Minibinder variants against a bacterial tRNA-specific adenosine deaminase

The target is a bacterial tRNA-specific adenosine deaminase, an enzyme that converts adenosine to inosine at the wobble position of tRNA. The site lies mainly on its N-terminal and C-terminal helices, where nonpolar side chains sit among charged ones.

Target sequence: MDYEFFMRIALKEAIKSLKSEDVPIGAIVVKDGRIISRAHNEVEKRGDATAHAELLAIGKAIKKVGYKHLLDCTVFTTLEPCPMCAGALVLARVKTVVYSAKDPKAGAGGSVLNILSHPKLNHRIEVVSGILEEESSSLLKDFFNKLRQNNE

Starting minibinder, 69 residues in three helices: QSIEDFEDMFAGDDDDEDMSIADKIRDAEEFRELLKKALRRFGDPEIQRLLRRMLRDAERLIEFYKRRQ

The predicted pose of the binder on its target:
Amino acid sequence: MDYEFFMRIALKEAIKSLKSEDVPIGAIVVKDGRIISRAHNEVEKRGDATAHAELLAIGKAIKKVGYKHLLDCTVFTTLEPCPMCAGALVLARVKTVVYSAKDPKAGAGGSVLNILSHPKLNHRIEVVSGILEEESSSLLKDFFNKLRQNNE
Amino acid sequence: QSIEDFEDMFAGDDDDEDMSIADKIRDAEEFRELLKKALRRFGDPEIQRLLRRMLRDAERLIEFYKRRQ
């Protein structure tokens, strides 16, 4: 699987969050080499603190496959999943999570804690990290710097 | 680097089978305009390179669909 190709598509989704002044995070779900869903962060757009890219993407994918589990699916996300999204990914039985930038404050793929592949959970996700990390980190860094300059 | 790769960059996952070519052109044109706004907003050279690559790809996809109308 070409991880950089799919992560660039997740980054394209992340850019769409800028339309609503949301933090630019994107996610896609891939099954059998095909993208079955795409989403981006919509916390500000929806007024909903849980409207994260990963959660929205797997919700769409579950509806498309018609089953509660996303077996043999790979989720690409531009930021390490938080504890909420990591728990949802485990519950959905996702096979693999590929993430780009680490989240040192909330990352549940190893930075703060490990939910994605915790050995005592009844499902363990294969984790790949660091794909296009510089691009995703720079996008987030510039977003927060620009937000600070605007004092809004 | 194929046309299919460029279509994946801009096509919606659930909407692709039902969208007309005109709808695909409109969506790609809207994304192109968002990219132009983002290029004026973000100054970091690495983000500039990323956005310019996306912009070039969006323009190629728009041309591809317009030829198929």

All structures and effects on binding here are computed estimates, and none has been measured. Each design is made from the best one so far, called the template, and compared with it. Residues belong to the binder unless marked as the target's.

The first design carries D5W/A38M. D5 in helix 1 rests on target F5, and A38 in helix 2 just reaches target L18. The predicted affinity shows a large decline from the template. The variant cannot be placed reliably on the target, so no contacts explain the loss. Both side chains grow, which makes crowding one possibility.

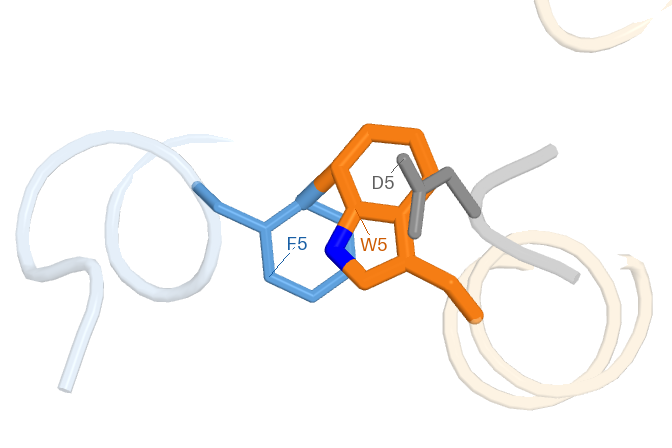
D5W beside target F5, with the old side chain gray, the new one orange and target residues blue. These views use one predicted model apiece and draw its polar contacts as dashes; the discussion ignores those that don't recur across predictions.

M9D/F10D changes neighboring residues in helix 1. Both lie against target K12, and M9 also makes a backbone hydrogen bond to it. M9D/F10D is predicted to impair binding. The bound arrangement is again uncertain. Aspartate might seem a good partner for lysine, but it probably cannot cover the hydrocarbon part of that side chain as methionine and phenylalanine do.

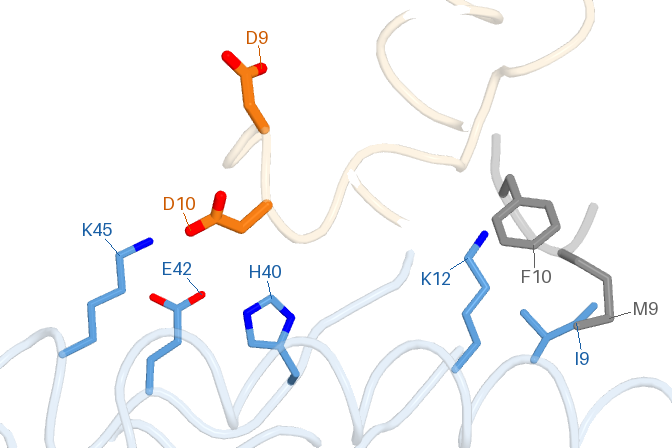
M9D/F10D laid onto the template's pose, near target I9, K12, H40, E42 and K45.

In D8I/I47V, the outgoing D8 of helix 1 touches target F5 and makes a backbone hydrogen bond to target R38. I47 in helix 3 sits on target S138 and L139. Once these replacements are made, the modelled interaction is greatly strengthened, and this design becomes the template. I8 and V47 keep the same partners. Nearby, F42 gains target L139, E46 gains packing with target E135, and G43 forms a backbone hydrogen bond to target D142. Isoleucine plausibly suits an aromatic neighbor better than a carboxylate does, and the smaller valine may let the preceding loop settle closer. The two effects are not separated.

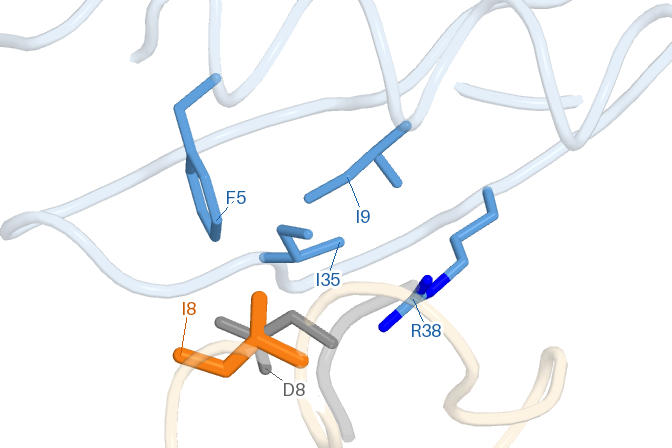
D8I with target F5, I9, I35 and R38.

R41F/M54R alters helices 2 and 3. R41 forms a salt bridge with target E21 and leans on target F143, while M54 nestles among target L11, K12 and I15. The variant gives a large loss in predicted affinity. F41 lies against target K146, R54 comes close to the like-charged target R8, and helix 3 loses packing with target L11, E134 and E135. The missing salt bridge and a charge in place of nonpolar packing could both contribute.

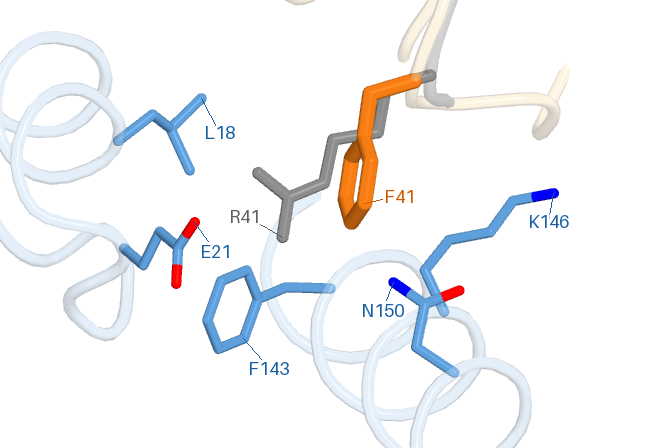
R41F with target L18, E21, F143 and K146.

A11L/D44E changes two loop residues that make backbone hydrogen bonds, A11 to target R38 and D44 to target D142, which it also rests against. This design is computed to bind about as strongly as the template, which is kept. L11 only grazes target R38, and E44 preserves the aspartate's contacts. D13 gains a salt bridge with target R34, and D14 meets target I36, perhaps offsetting the lost hydrogen bond.

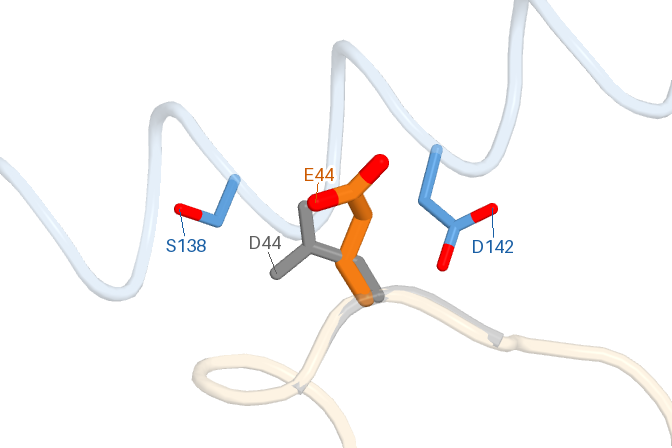
D44E with target S138 and D142.

I8L/M9S returns to helix 1, where I8 contacts target F5 and R38, and M9 now lies on target F5 and I9. The pair has an essentially neutral influence on predicted binding and is not carried forward. L8 spreads over target F5, F6 and I9 without the backbone hydrogen bond, S9 has no lasting contact, and E4 reaches target F5. Its neighbors may be covering the surface that methionine leaves open.

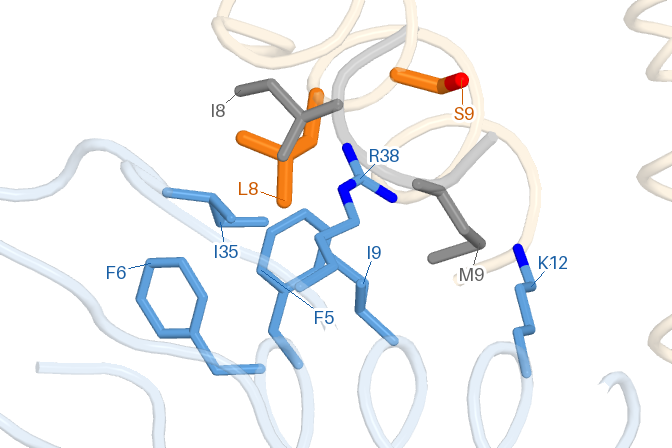
I8L/M9S with target F5, F6, I9, K12, I35 and R38.

F10V/F42A replaces two aromatic rings. F10 lies along target K12, and F42, in the loop after helix 2, touches target L18, L139, D142 and F143. The predicted affinity shows no real departure from the template, which stays. V10 makes a backbone hydrogen bond to target R38, A42 only brushes target D142 and K146, and R41 loses its salt bridge. V47 picks up target D142, but the contacts do not fully explain why so much packing can be spared.

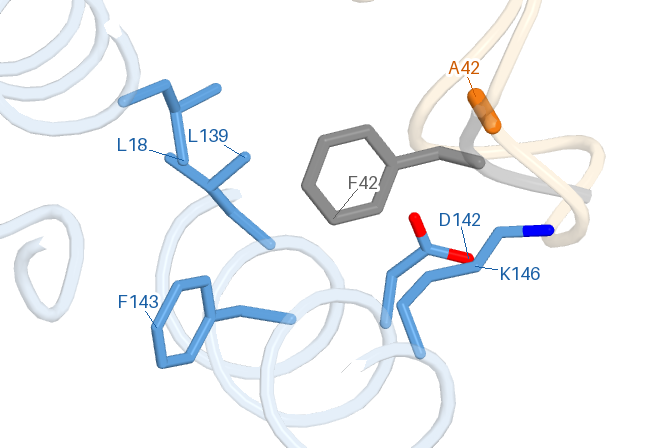
F42A with target L18, L139, D142, F143 and K146.

V47T/L50Y puts hydroxyl groups into helix 3. V47 sits on target S138 and L139, and L50 lies between target L11 and E135. V47T/L50Y is expected to impair binding. T47 hydrogen-bonds to target S138 and D142 but leaves target L139, and Y50 trades target L11 for L139. The new hydrogen bonds may not repay the cost of taking polar groups out of water, though either replacement could be responsible.

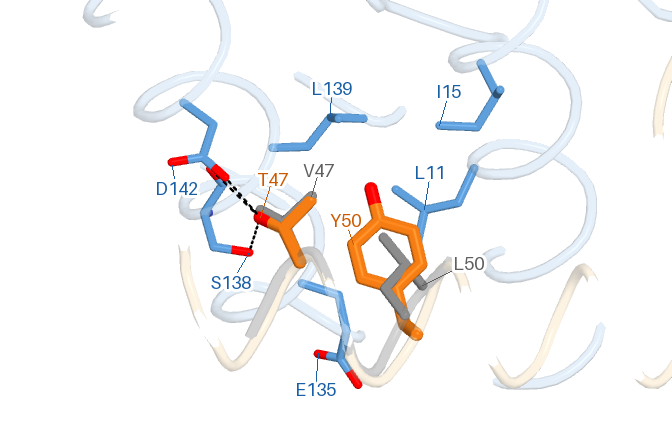
V47T/L50Y with target L11, E135, S138, L139 and D142.

I8M/D16E involves I8, on target F5 and R38, and the loop residue D16, which forms a salt bridge with target K64. With both replacements made, the modelled interaction stays about level, and the template is unchanged. M8 keeps the backbone hydrogen bond and extends across target F5, F6, I9 and I35, while E16 finds no regular partner. Wider packing and a lost salt bridge may cancel, or both may matter little.

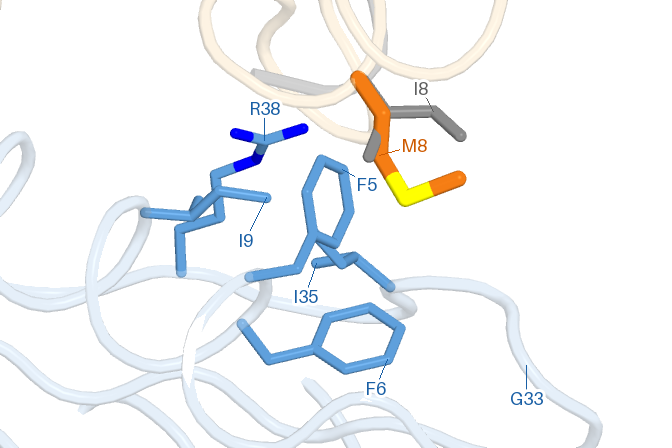
I8M with target F5, F6, I9, I35 and R38.

E30D/F31V shortens two side chains in helix 2. E30 is only just in contact with target K19, whereas F31 covers target K12, I15 and K16. The variant shows a steep loss in predicted affinity. D30 has no stable contact, and V31 merely skims target K16, which L34 now touches. Valine is probably too short to span the isoleucine and lysine stems as the ring does, although E30D is not ruled out.

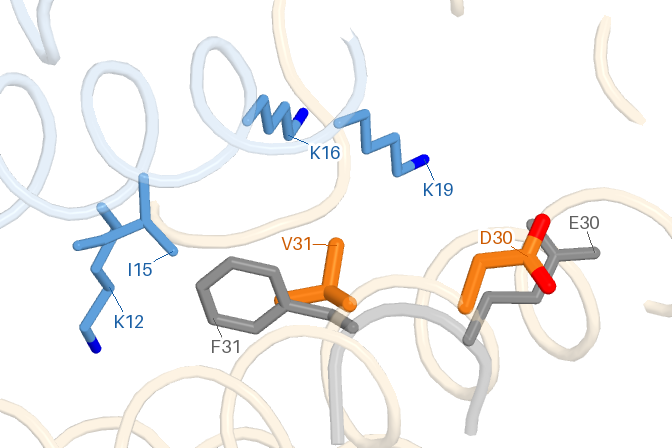
E30D/F31V with target K12, I15, K16 and K19.

I8M/L35F again replaces I8 beside target F5 and R38, along with L35 in helix 2, which lightly touches target I15. This design is predicted to bind far more weakly than the template. M8 makes the same contacts as before. F35 presses on target K12 and I15, and F31 loses its hold on target I15. Since I8M is tolerated alongside D16E, suspicion falls on the new ring, which may compete with F31 for space.

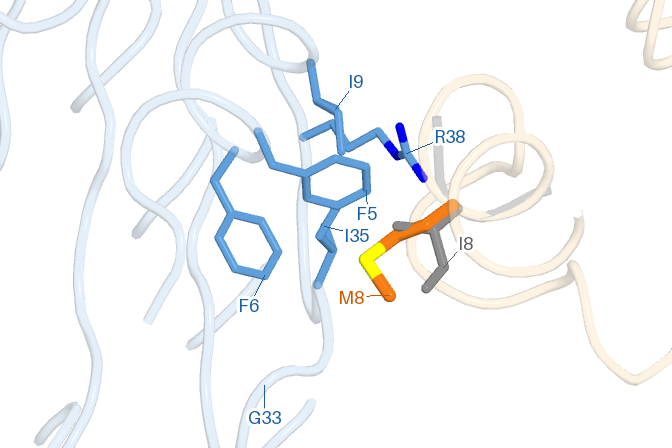
I8M among target F5, F6, I9, G33, I35 and R38.

F31D/V47I replaces the ring lying over target K12, I15 and K16, and restores isoleucine where V47 meets target S138 and L139. The pair strongly disfavors binding in the prediction. D31 forms a salt bridge with target K12, and I47 keeps valine's partners. R41 loses target E21, F42 loses target F143, and G43 loses its hydrogen bond to target D142. An exposed salt bridge may be a poor substitute for aromatic packing, and isoleucine may also unsettle the loop.

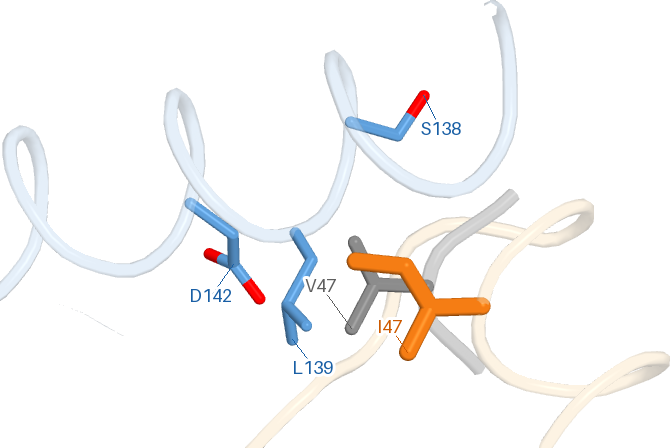
V47I with target S138, L139 and D142.

V47N/R53Y changes V47, on target S138 and L139, and R53 of helix 3, which lies against target R8 despite their shared charge. The predicted affinity declines from the template. N47 keeps the packing and hydrogen-bonds to target D142, but Y53 makes no consistent contact and L50 leaves target L11. D44 gains a hydrogen bond to target S138 while bringing its charge near target D142. That pairing of like charges also appears with T47, so a polar residue here may disturb the loop, though neither is tested alone.

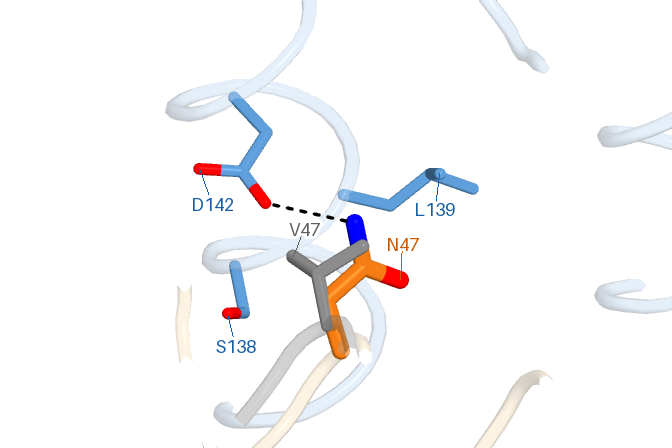
V47N with target S138, L139 and D142.

S2D/I8V lies within helix 1, where S2 stays largely clear of the target and I8 contacts target F5 and R38. S2D/I8V is predicted to make little difference to binding, so the template stands. D2 remains unengaged, and V8 retains only a faint contact with target R38. With valine, leucine and methionine all tolerated, the absence of charge at position 8 may matter more than the extent of packing.

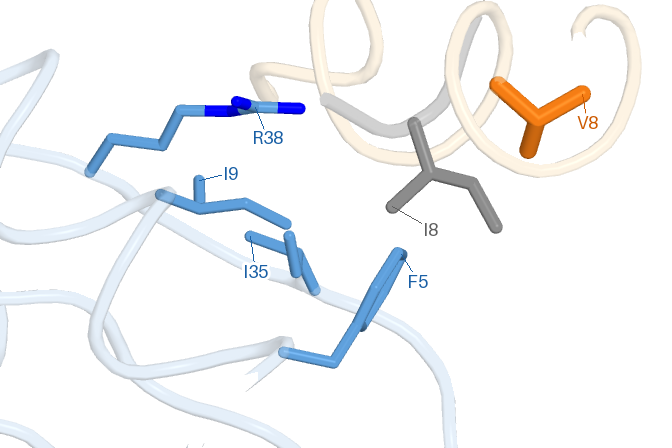
I8V with target F5, I9, I35 and R38.

D16Y/L50Y introduces two tyrosines. D16 pairs with target K64, and L50 touches target L11 and E135. Once both are replaced, the modelled interaction is severely undermined. Y16 has no steady partner, and Y50 again lies on target E135 and L139, away from target L11. Both designs containing Y50 fall behind, suggesting that leucine fits better, but each carries a second replacement.

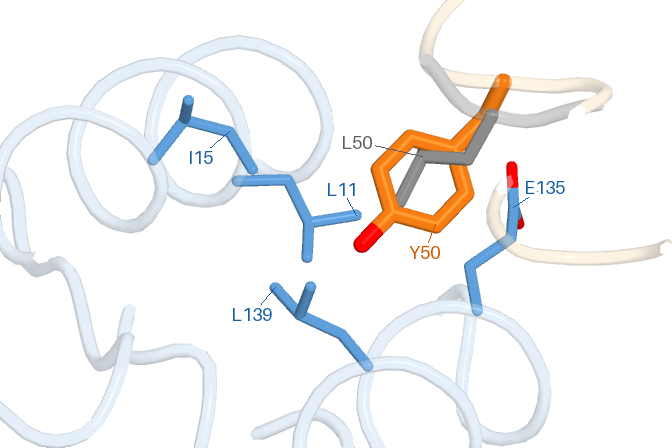
L50Y with target L11, I15, E135 and L139.

D5E/D44E lengthens two acidic side chains, D5 on target F5 and D44 on target D142. The variant is near parity in predicted affinity and is not adopted. E5 keeps only marginal contact with target F5, while E44 retains both packing and the backbone hydrogen bond. An interaction through the backbone presumably cares little about an extra methylene.

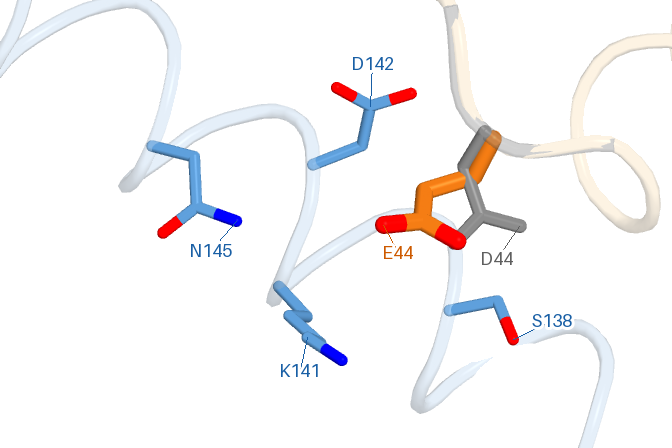
D44E with target S138, K141, D142 and N145.

M9Y/D13W replaces M9, which lies on target F5 and I9, and the loop residue D13, which is close to the like-charged target E13. Its influence on computed binding is about neutral, and the template is retained. Y9 touches target F5, and W13 scarcely reaches target R38. F10 exchanges packing on target K12 for a backbone hydrogen bond, D5 leaves target F5, and I8 loses its hydrogen bond. Relief of repulsion may balance these losses.

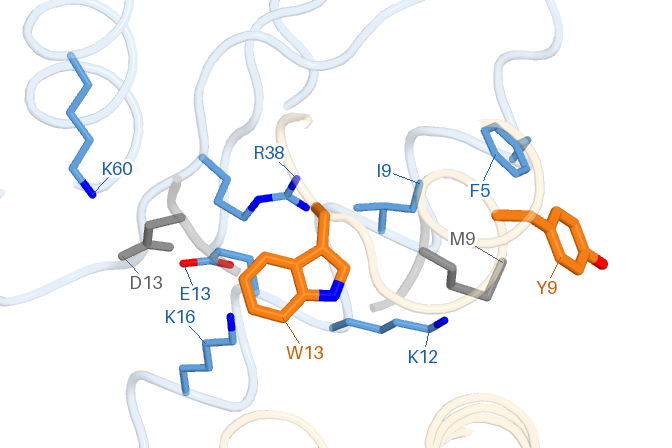
M9Y/D13W with target F5, I9, K12, E13 and R38.

G43D/E46V spans the turn into helix 3. G43 makes a backbone hydrogen bond to target D142, and E46 lies on target E134, E135 and S138, with its charge close to that of target E135. The predicted affinity improves over the template, and both replacements are kept. D43 preserves the hydrogen bond and adds a salt bridge with target K146, while V46 covers the same residues without a charge. Added attraction, reduced repulsion or both could account for the gain.

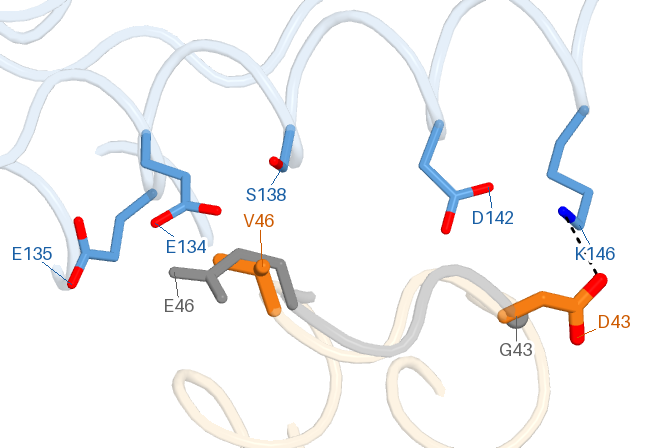
G43D/E46V with target E134, E135, S138, D142 and K146.

The best design overall carries D8I/G43D/E46V/I47V. Its interface is modelled with confidence, and it is predicted to bind far better than the starting sequence.

Final sequence: QSIEDFEIMFAGDDDDEDMSIADKIRDAEEFRELLKKALRRFDDPVVQRLLRRMLRDAERLIEFYKRRQ

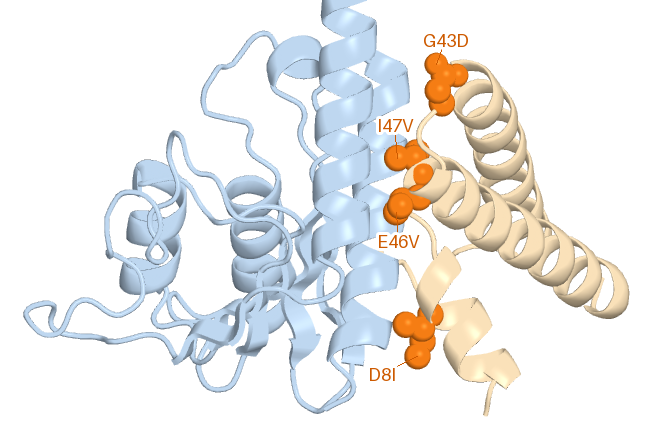
The final complex, with the target pale blue, the binder pale orange and side chains that differ from the start as orange spheres.

For this target, the predictions favor nonpolar cover of its N-terminal helix: an aromatic F31 over target K12, I15 and K16, with L34, L50, L51 and M54 around target L11 and I15. They also favor an uncharged, nonpolar residue at position 8, near target F5. Along the target's C-terminal helix, they favor valines at 46 and 47, an acid at 43 facing target K146, and backbone hydrogen bonds from the loop to target D142. Position 44 accepts either acid, and F42 appears less essential than its contacts suggest.

The predictions weigh against designs with a small or acidic residue at 31, acids at both 9 and 10, phenylalanine at 35, a polar residue at 47 or tyrosine at 50, and against D5W/A38M and R41F/M54R. Because the replacements come in pairs, each single-position preference is an inference. The recurring pattern is that designs trading nonpolar side chains at 31 or 47 for new polar contacts lose predicted affinity, whereas the design that adds a salt bridge at 43 while keeping its packing gains it.